# Nanobody mutations at the surface of an oxidoreductase C-terminal domain

A tryptophan near the N terminus marks the binding site on the target, an oxidoreductase C-terminal domain-containing protein from Actinomycetes. It lies in a loop, alongside strands bearing aliphatic and aromatic side chains. The binder was a 122-residue nanobody, numbered sequentially rather than by an antibody scheme. All structures and binding outcomes below were computed, and none was measured.

Target sequence: MPWFWSDQFDLKLQIAGLWTGHDYYVVRGVPERESFSVLYYRDDDLMAVASVNAPSDYMVVRKALTQESTIRAEDARDVSVSLRELIRPLPGNVRRRRRRP

Starting nanobody: QVQLQESGGGLVQAGGSLRLSCAASGRNFTIIASGWFRQAPGKEREFVAAVIWPEGFTYNADSVKGRFTISRDNAKNTVSLQMNSLKPEDTAVYYCAAIVASDDTGELSQYWGQGTQVTVSS

Folding the sequences together gives this model.
């Protein structure tokens, strides 16, 4: 998963996931304090994250995206709870998305 | 591929203002983030400001906070940098950068413009 601008620049921008087709987002953290994450969703499926100076959020979402897990959008806004505690398995046979061959 | 084209550089007196623009062109891409970086003679390239698309969340380097404002126009695939209260220390080549996702594959790639010179005279 790519890291952008973090090693040579005073910005840790970390991005994971797929952006095409998202329909809403949740902001976790406070953009004015320059530490925050934007989590992207389509049909309540977690699709992607862009984190600014929030490497813990990035790592958790990246793990969820690779392990058939998700984080509920309504829970993700609450910074008092670690995203790690919010990881949930994807529903088994009720998955709404199909992988293309 | 995606191409980035900067414009708006030039010569300005200290205390003045300039607005830089960077247009992204190409096929089948979505911009995830855009940024402005700068390089003064004899120095390493440094971060100036970044914006997350499409919502417009921003981050600025400490050296330019309160003076520079990054913004984007989703319809035009353009990012801009409004530079106010310019100082001689702001003299540099300014580069636009973007992180894009391929609409076809989802693959993330980073692109850079060729740079535009900003010179601030005392």
């Amino acid at each position: 998963m790519p890291w952008f601008w973090s090693d040579q620049f005073d910005l840790k921008l970390q991005i994971a996931g797929l952006w095409t087709g998202h329909d809403y987002y949740v902001v976790r953290g406070v953009p004015e304090r320059e530490s925050f994450s934007v989590l992207y969703y389509r049909d309540d499926d977690l699709m992607a994250v862009a984190s600014v100076n929030a490497p813990s959020d990035y790592m958790v979402v990246r793990k969820a995206l690779t392990q058939e897990s998700t984080i509920r959008a309504e829970d993700a806004r609450d910074v008092s709870v670690s995203l790690r505690e919010l990881i949930r398995p994807l529903p088994g046979n009720v998955r709404r998305r199909r992988r293309r061959p | 591929q995606v191409q980035l084209q900067e414009s708006g550089g030039g010569l300005v007196q200290a205390g003045g203002s300039l607005r830089l623009s960077c247009a992204a062109s190409g096929r089948n891409f979505t911009i995830i983030a855009s940024g402005w970086f700068r390089q003064a003679p004899g120095k390493e390239r440094e971060f100036v400001a970044a914006v997350i698309w499409p919502e417009g969340f921003t981050y600025n380097a400490d050296s330019v906070k309160g003076r520079f404002t990054i913004s984007r126009d989703n319809a035009k695939n353009t990012v801009s940098l409004q530079m106010n209260s310019l100082k001689p220390e702001d003299t540099a080549v300014y580069y636009c950068a973007a992180i894009v996702a391929s609409d076809d594959t989802g693959e993330l790639s980073q692109y850079w413009g060729q740079g535009t010179q900003v010179t601030v005279s005392s």

## 1. Glu55Gly

Binder Glu55, in CDR2, rested against target Tyr25. Swapping in glycine gave a much stronger predicted binder, which became the best design so far. Gly55 only grazed Tyr25, but binder Ile52 gained contact with target Phe36 and Ala50, and binder Pro54 with target Trp19. Removing the charged side chain may have let CDR2 settle onto this hydrophobic surface.

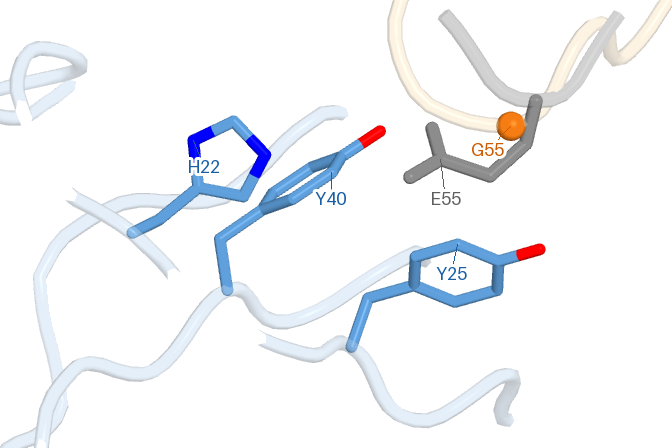
Glu55Gly near target His22, Tyr25 and Tyr40, with the old side chain gray, the new one orange and target residues blue. Each close-up shows one of several predicted models, with close polar atoms joined by dashes; only those that persist from model to model count as bonds in the text.

## 2. Phe57Leu

Binder Phe57, in CDR2, lay across target Tyr25, Val27, Phe36 and Val38. On this prediction, Phe57Leu would make binding much weaker, and it was discarded. No reliable complex emerged. Leucine is also hydrophobic, but probably covered these strands less well than a flat ring.

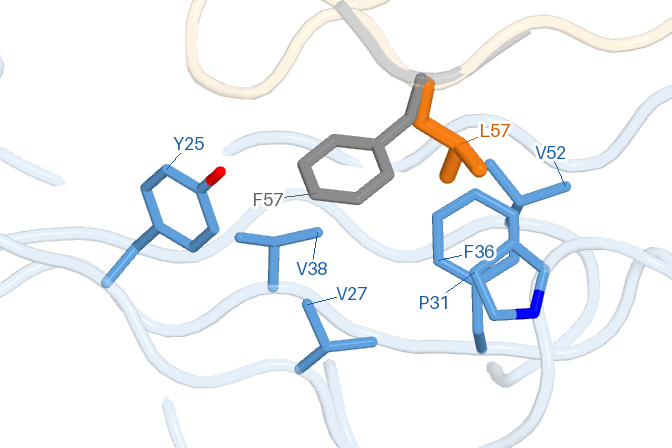
Phe57Leu laid onto the earlier design's pose, with target Tyr25, Val27, Phe36 and Val38.

## 3. Ala33Asp, Pro54Ser and Tyr59Phe

Binder Ala33 (CDR1) touched target Trp5. In CDR2, Pro54 met target Trp19, His22 and Tyr40, with a backbone hydrogen bond to the last. Binder Tyr59 contacted target Leu11, Glu34 and Val52 and hydrogen-bonded to Asn53 and the Asp10 backbone.

With these mutations introduced, predicted affinity fell steeply, and the variant was dropped. Its placement was uncertain. A charge beside Trp5, a looser loop or the lost hydroxyl could each have contributed.

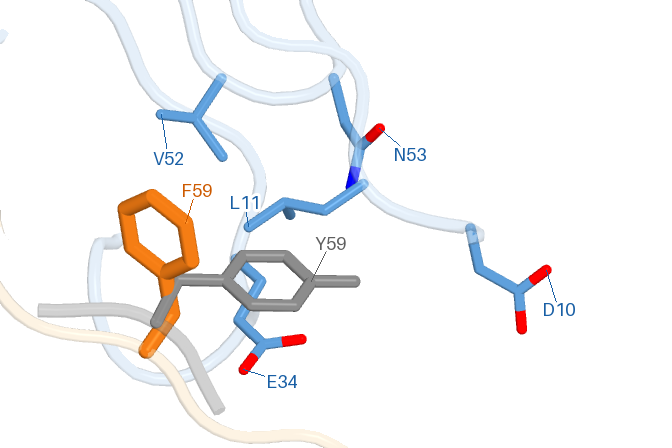
Tyr59Phe with target Asp10, Leu11, Glu34, Val52 and Asn53.

## 4. Gln110Asp

Binder Gln110, in CDR3, leaned on target Phe4 and hydrogen-bonded to Trp5. Gln110Asp left predicted binding essentially as it was and was not adopted. The shorter aspartate only brushed target Trp3 and Trp5, suggesting that the hydrogen bond had added little.

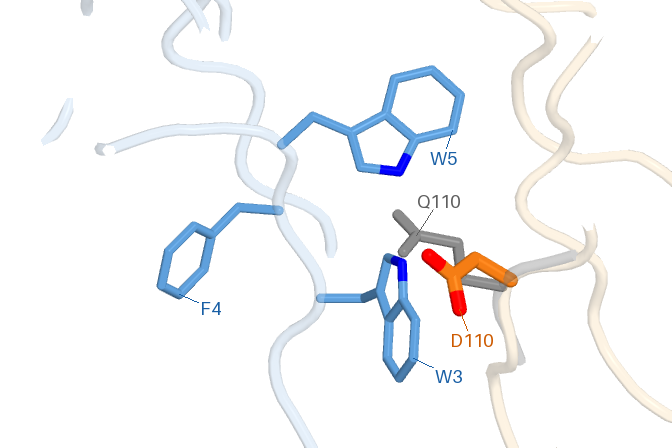
Gln110Asp with target Trp3, Phe4 and Trp5.

## 5. Ala33Val and Ser102Tyr

Binder Ala33 touched target Trp5, while Ser102, in CDR3, had no lasting contact. The computed verdict on this pair was favorable, and both mutations were carried forward. Val33 kept Trp5 and also reached target Leu13 and Ile15, whereas Tyr102 stayed clear of the target. Fuller hydrophobic packing is a plausible explanation, although neither mutation was tested alone.

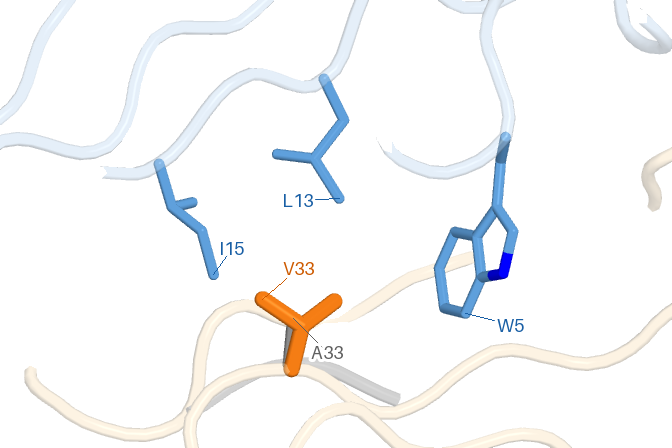
Ala33Val with target Trp5, Leu13 and Ile15.

## 6. Ile52Ala and Gln110Lys

Binder Ile52 sat against target Leu13, Phe36 and Ala50, and Gln110 touched and hydrogen-bonded to target Trp5. Compared with the best design so far, the variant's predicted binding was judged far worse, and it was set aside. No dependable binding mode was found. Alanine may have left a hydrophobic cavity, though the lysine could also have interfered.

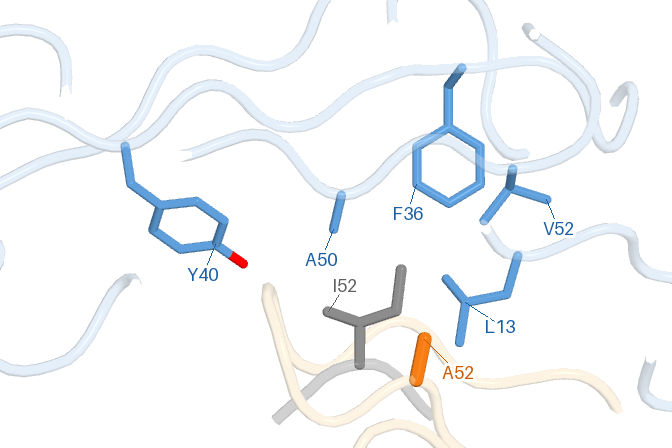
Ile52Ala with target Leu13, Phe36 and Ala50.

## 7. Phe57Arg and Tyr59Phe

Binder Phe57 covered target Tyr25, Val27, Pro31, Phe36 and Val38, while Tyr59 met target Leu11, Glu34 and Val52. Swapping in both mutations produced a much weaker predicted binder, which was not kept. Its position was unresolved. Arginine would bring charge to a largely nonpolar patch, but its effect could not be separated from that of Tyr59Phe.

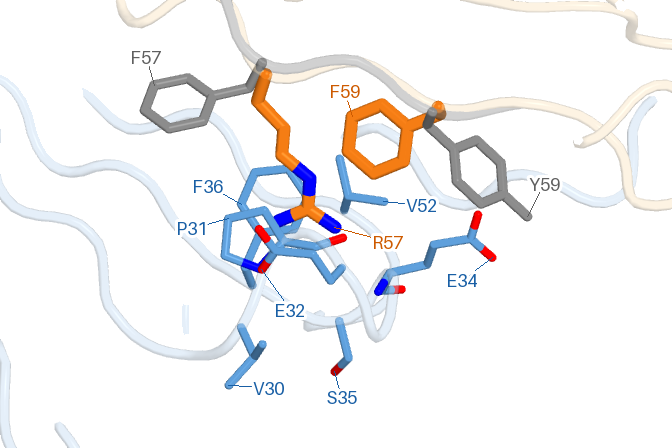
Phe57Arg and Tyr59Phe laid onto the earlier design's pose, with target Pro31, Glu34, Phe36 and Val52.

## 8. Tyr59Asn, Ala97Tyr and Ile99Met

Binder Tyr59 contacted target Leu11, Glu34 and Val52. In CDR3, Ala97 and Ile99 both touched target Trp5, and Ile99 also met Ile15. On this prediction, the mutations would weaken binding greatly, so none was retained. The complex could not be modelled reliably. Crowding around Trp5 or lost nonpolar contact at binder position 59 may have been responsible.

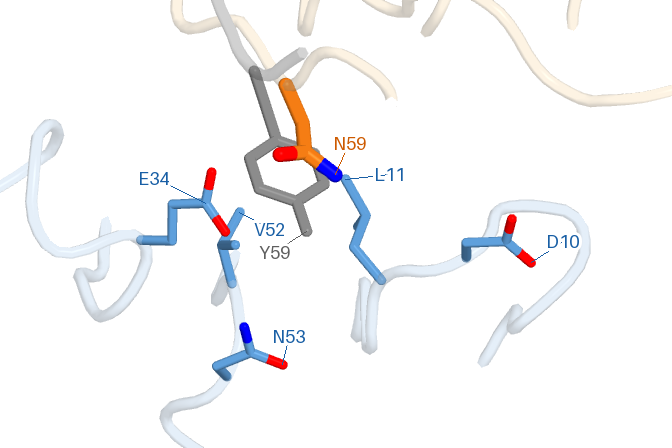
Tyr59Asn with target Leu11, Glu34 and Val52.

## 9. Trp53Leu

Binder Trp53, in CDR2, made no persistent target contact in the best design so far. With Trp53Leu introduced, predicted affinity fell, and the variant was rejected. Leu53 did not engage the target either, so the contacts left the decline unexplained.

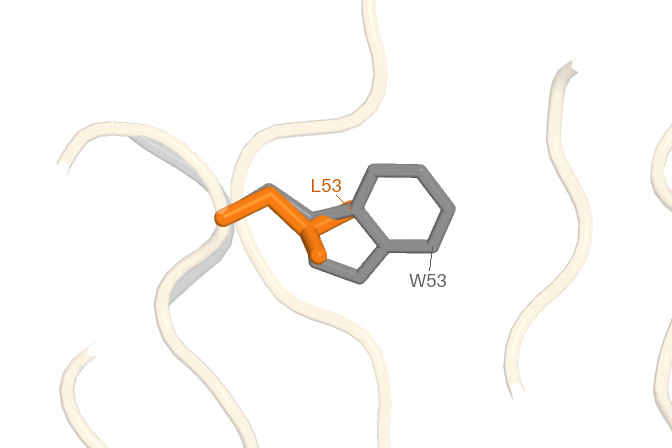
Trp53Leu, with no target residue close enough to be drawn.

## 10. Gly55Lys, Ile99Leu and Thr105Asn

Binder Gly55 skimmed target Tyr25, Ile99 lay against target Trp5 and Ile15, and Thr105 (CDR3) just reached target Leu18. These mutations sharply weakened predicted binding and were abandoned. No trustworthy arrangement resulted. Restoring a long, charged side chain at binder position 55 may have hindered CDR2, and altered branching at 99 may have disturbed packing.

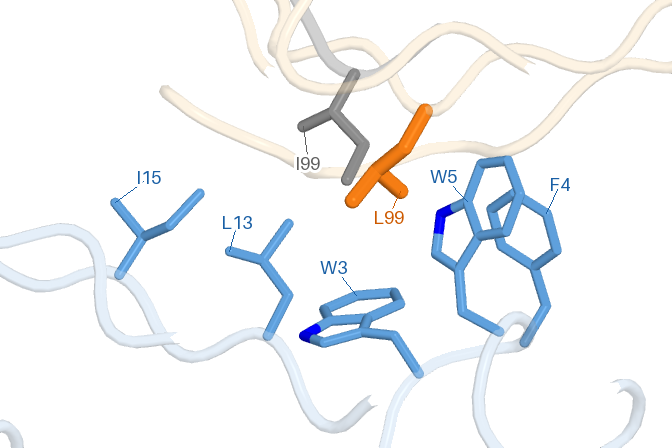
Ile99Leu with target Trp5, Leu13 and Ile15.

## 11. Gly35Ser, Asp103Glu and Gly106Trp

Binder Gly35 (CDR1) lightly touched target Trp5, while Asp103 and Gly106 (CDR3) grazed target Thr20 and Leu18, respectively. The computed verdict was strongly unfavorable, and the variant went no further.

The nanobody shifted. Its Ser35 and Phe37 met target Phe4, Glu103 brushed target Leu18, and Trp106 lay along target Ala16, Gly17 and Leu18. Binder Tyr59 gained target Phe9 and a hydrogen bond to the Pro31 backbone. However, binder Val33 and Phe37 both lost target Trp5, and Val33 also lost Ile15. The added bulk probably displaced packing worth more than the new contacts.

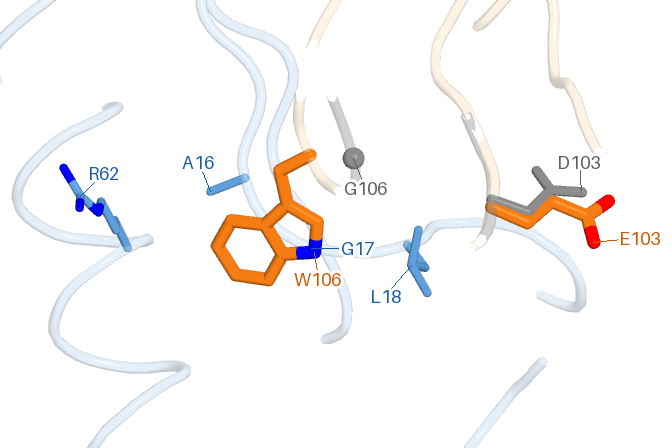
Gly106Trp and Asp103Glu, with the old binder laid onto the new pose, near target Ala16, Gly17 and Leu18.

## 12. Val33Leu, Ile52Arg and Phe57Leu

Binder Val33 touched target Trp5, Leu13 and Ile15, Ile52 met target Leu13, Phe36 and Ala50, and Phe57 covered the target patch around Val27. Predicted binding was judged far worse, and the mutations were discarded. No convincing complex formed. Phe57Leu had already been damaging alone, and arginine among hydrophobic residues may have added to the loss.

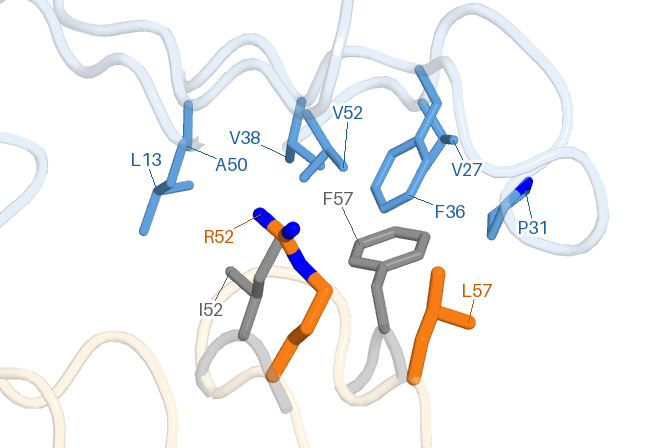
Phe57Leu and Ile52Arg with target Leu13, Val27, Phe36, Val38 and Ala50.

## 13. Val33Glu, Phe57Trp and Ile99Met

Binder Val33 and Ile99 shared target Trp5 and Ile15, while Phe57 spanned the target surface from Tyr25 to Val38. Swapping in this set left a far weaker predicted binder, which was dropped. Its orientation was undetermined. Buried charge, an oversized ring and a more flexible side chain were all possible causes.

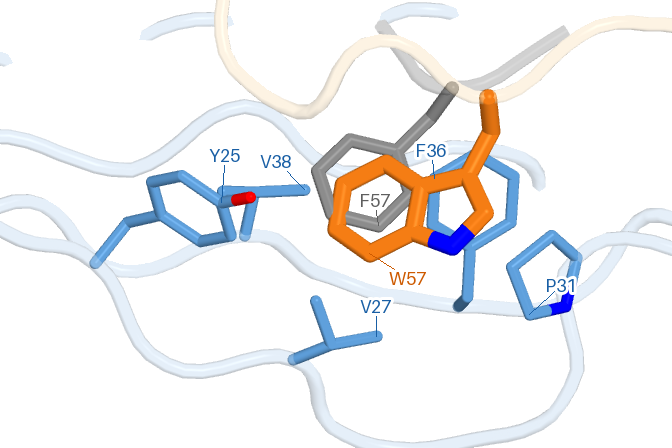
Phe57Trp with target Tyr25, Val27, Pro31, Phe36 and Val38.

## 14. Gln110Asp

In the design now carrying Val33 and Tyr102, binder Gln110 touched and hydrogen-bonded to target Trp5. On this prediction, Gln110Asp would make little difference to binding, and glutamine was retained. Asp110 had no sustained contact, and binder Ile52 lost target Phe36. The hydrogen bond again appeared dispensable.

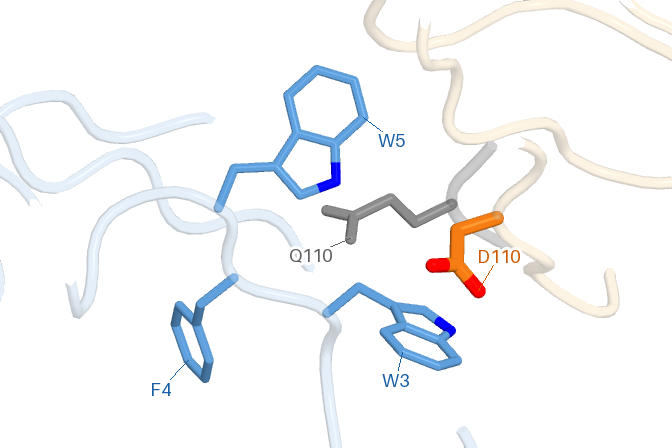
Gln110Asp with target Trp3, Phe4 and Trp5.

## 15. Phe57His

Binder Phe57 rested on target Tyr25, Val27, Pro31, Phe36 and Val38. With Phe57His introduced, predicted affinity dropped sharply, so phenylalanine stayed. The variant could not be placed with confidence. Histidine is aromatic but smaller and more polar, suggesting that this patch needed a broad, nonpolar ring.

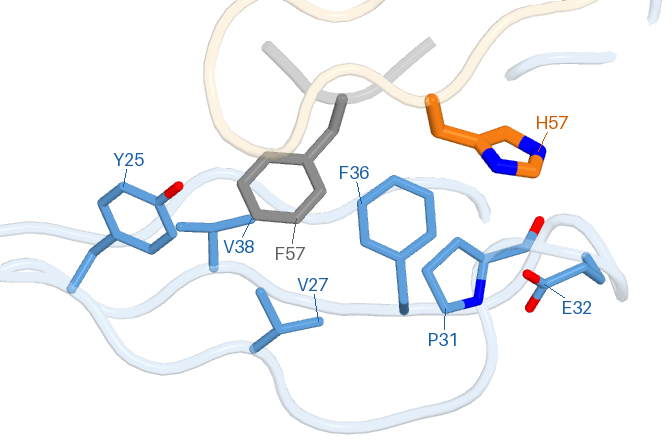
Phe57His with target Tyr25, Val27, Pro31, Phe36 and Val38.

## 16. Trp53Leu, Tyr59Leu and Gln110Asp

Binder Trp53 had no stable contact, Tyr59 met target Leu11, Glu34 and Val52, and Gln110 hydrogen-bonded to target Trp5. Together, these mutations strengthened predicted binding and were adopted.

Leu53 remained uninvolved, Leu59 contacted target Glu34, Phe36 and Val52, and Asp110 touched target Trp3. Binder Ala101 gained target Trp19, while binder Val33 lost target Ile15 and binder Ile52 lost target Phe36. Alone, Trp53Leu had been unfavorable and Gln110Asp neutral. Leucine's fit against Phe36 may therefore have helped, but Tyr59Leu was never isolated, and the mutations may have acted jointly.

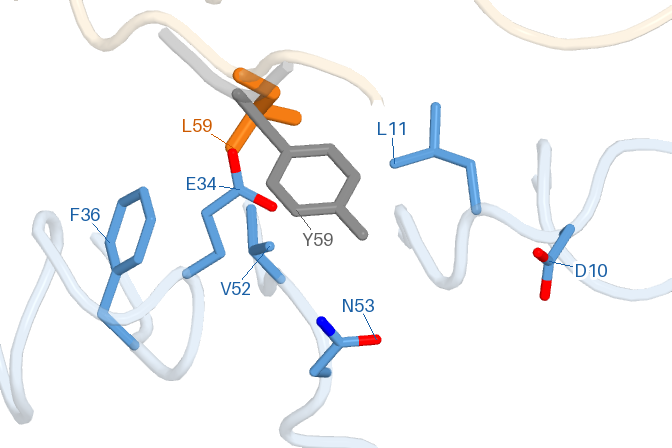
Tyr59Leu with target Leu11, Glu34, Phe36 and Val52.

## Final design and preferences of the target

Variant 16 was the best overall, with a confidently modelled interface and far stronger predicted binding than the starting nanobody. It carried Ala33Val, Trp53Leu, Glu55Gly, Tyr59Leu, Ser102Tyr and Gln110Asp.

Final nanobody: QVQLQESGGGLVQAGGSLRLSCAASGRNFTIIVSGWFRQAPGKEREFVAAVILPGGFTLNADSVKGRFTISRDNAKNTVSLQMNSLKPEDTAVYYCAAIVAYDDTGELSDYWGQGTQVTVSS

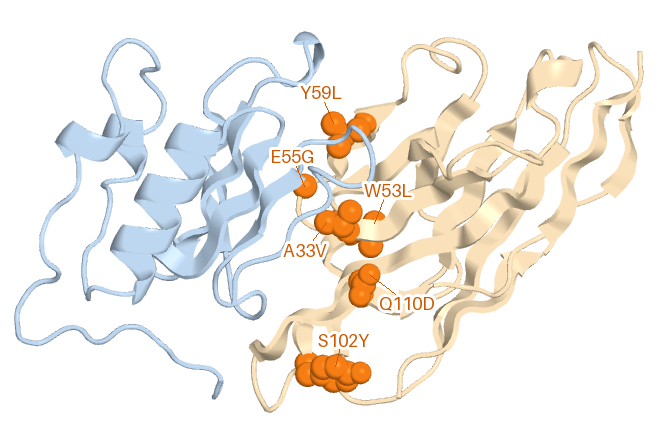
The whole final complex, with the target pale blue, the binder pale orange and side chains that differ from the start shown as orange spheres.

The predictions favored close hydrophobic packing around target Trp5, supplied by binder Val33, Phe37, Ala97 and Ile99. On the target strands, they favored phenylalanine at binder position 57, isoleucine at 52 and, less certainly, leucine at 59. Glycine was preferred at 55, beside Pro54 and its backbone hydrogen bond to target Tyr40. A salt bridge from binder Lys65 to target Glu34 was present in both the starting and final designs but went untested, and position 110 accepted glutamine or aspartate.

The predictions argued most directly against replacing binder Phe57 with leucine or histidine. On evidence from combined mutations only, they also disfavored charge at binder positions 33, 52 and 57, a truncated side chain at 52, and added bulk that pushes the nanobody off target Trp5.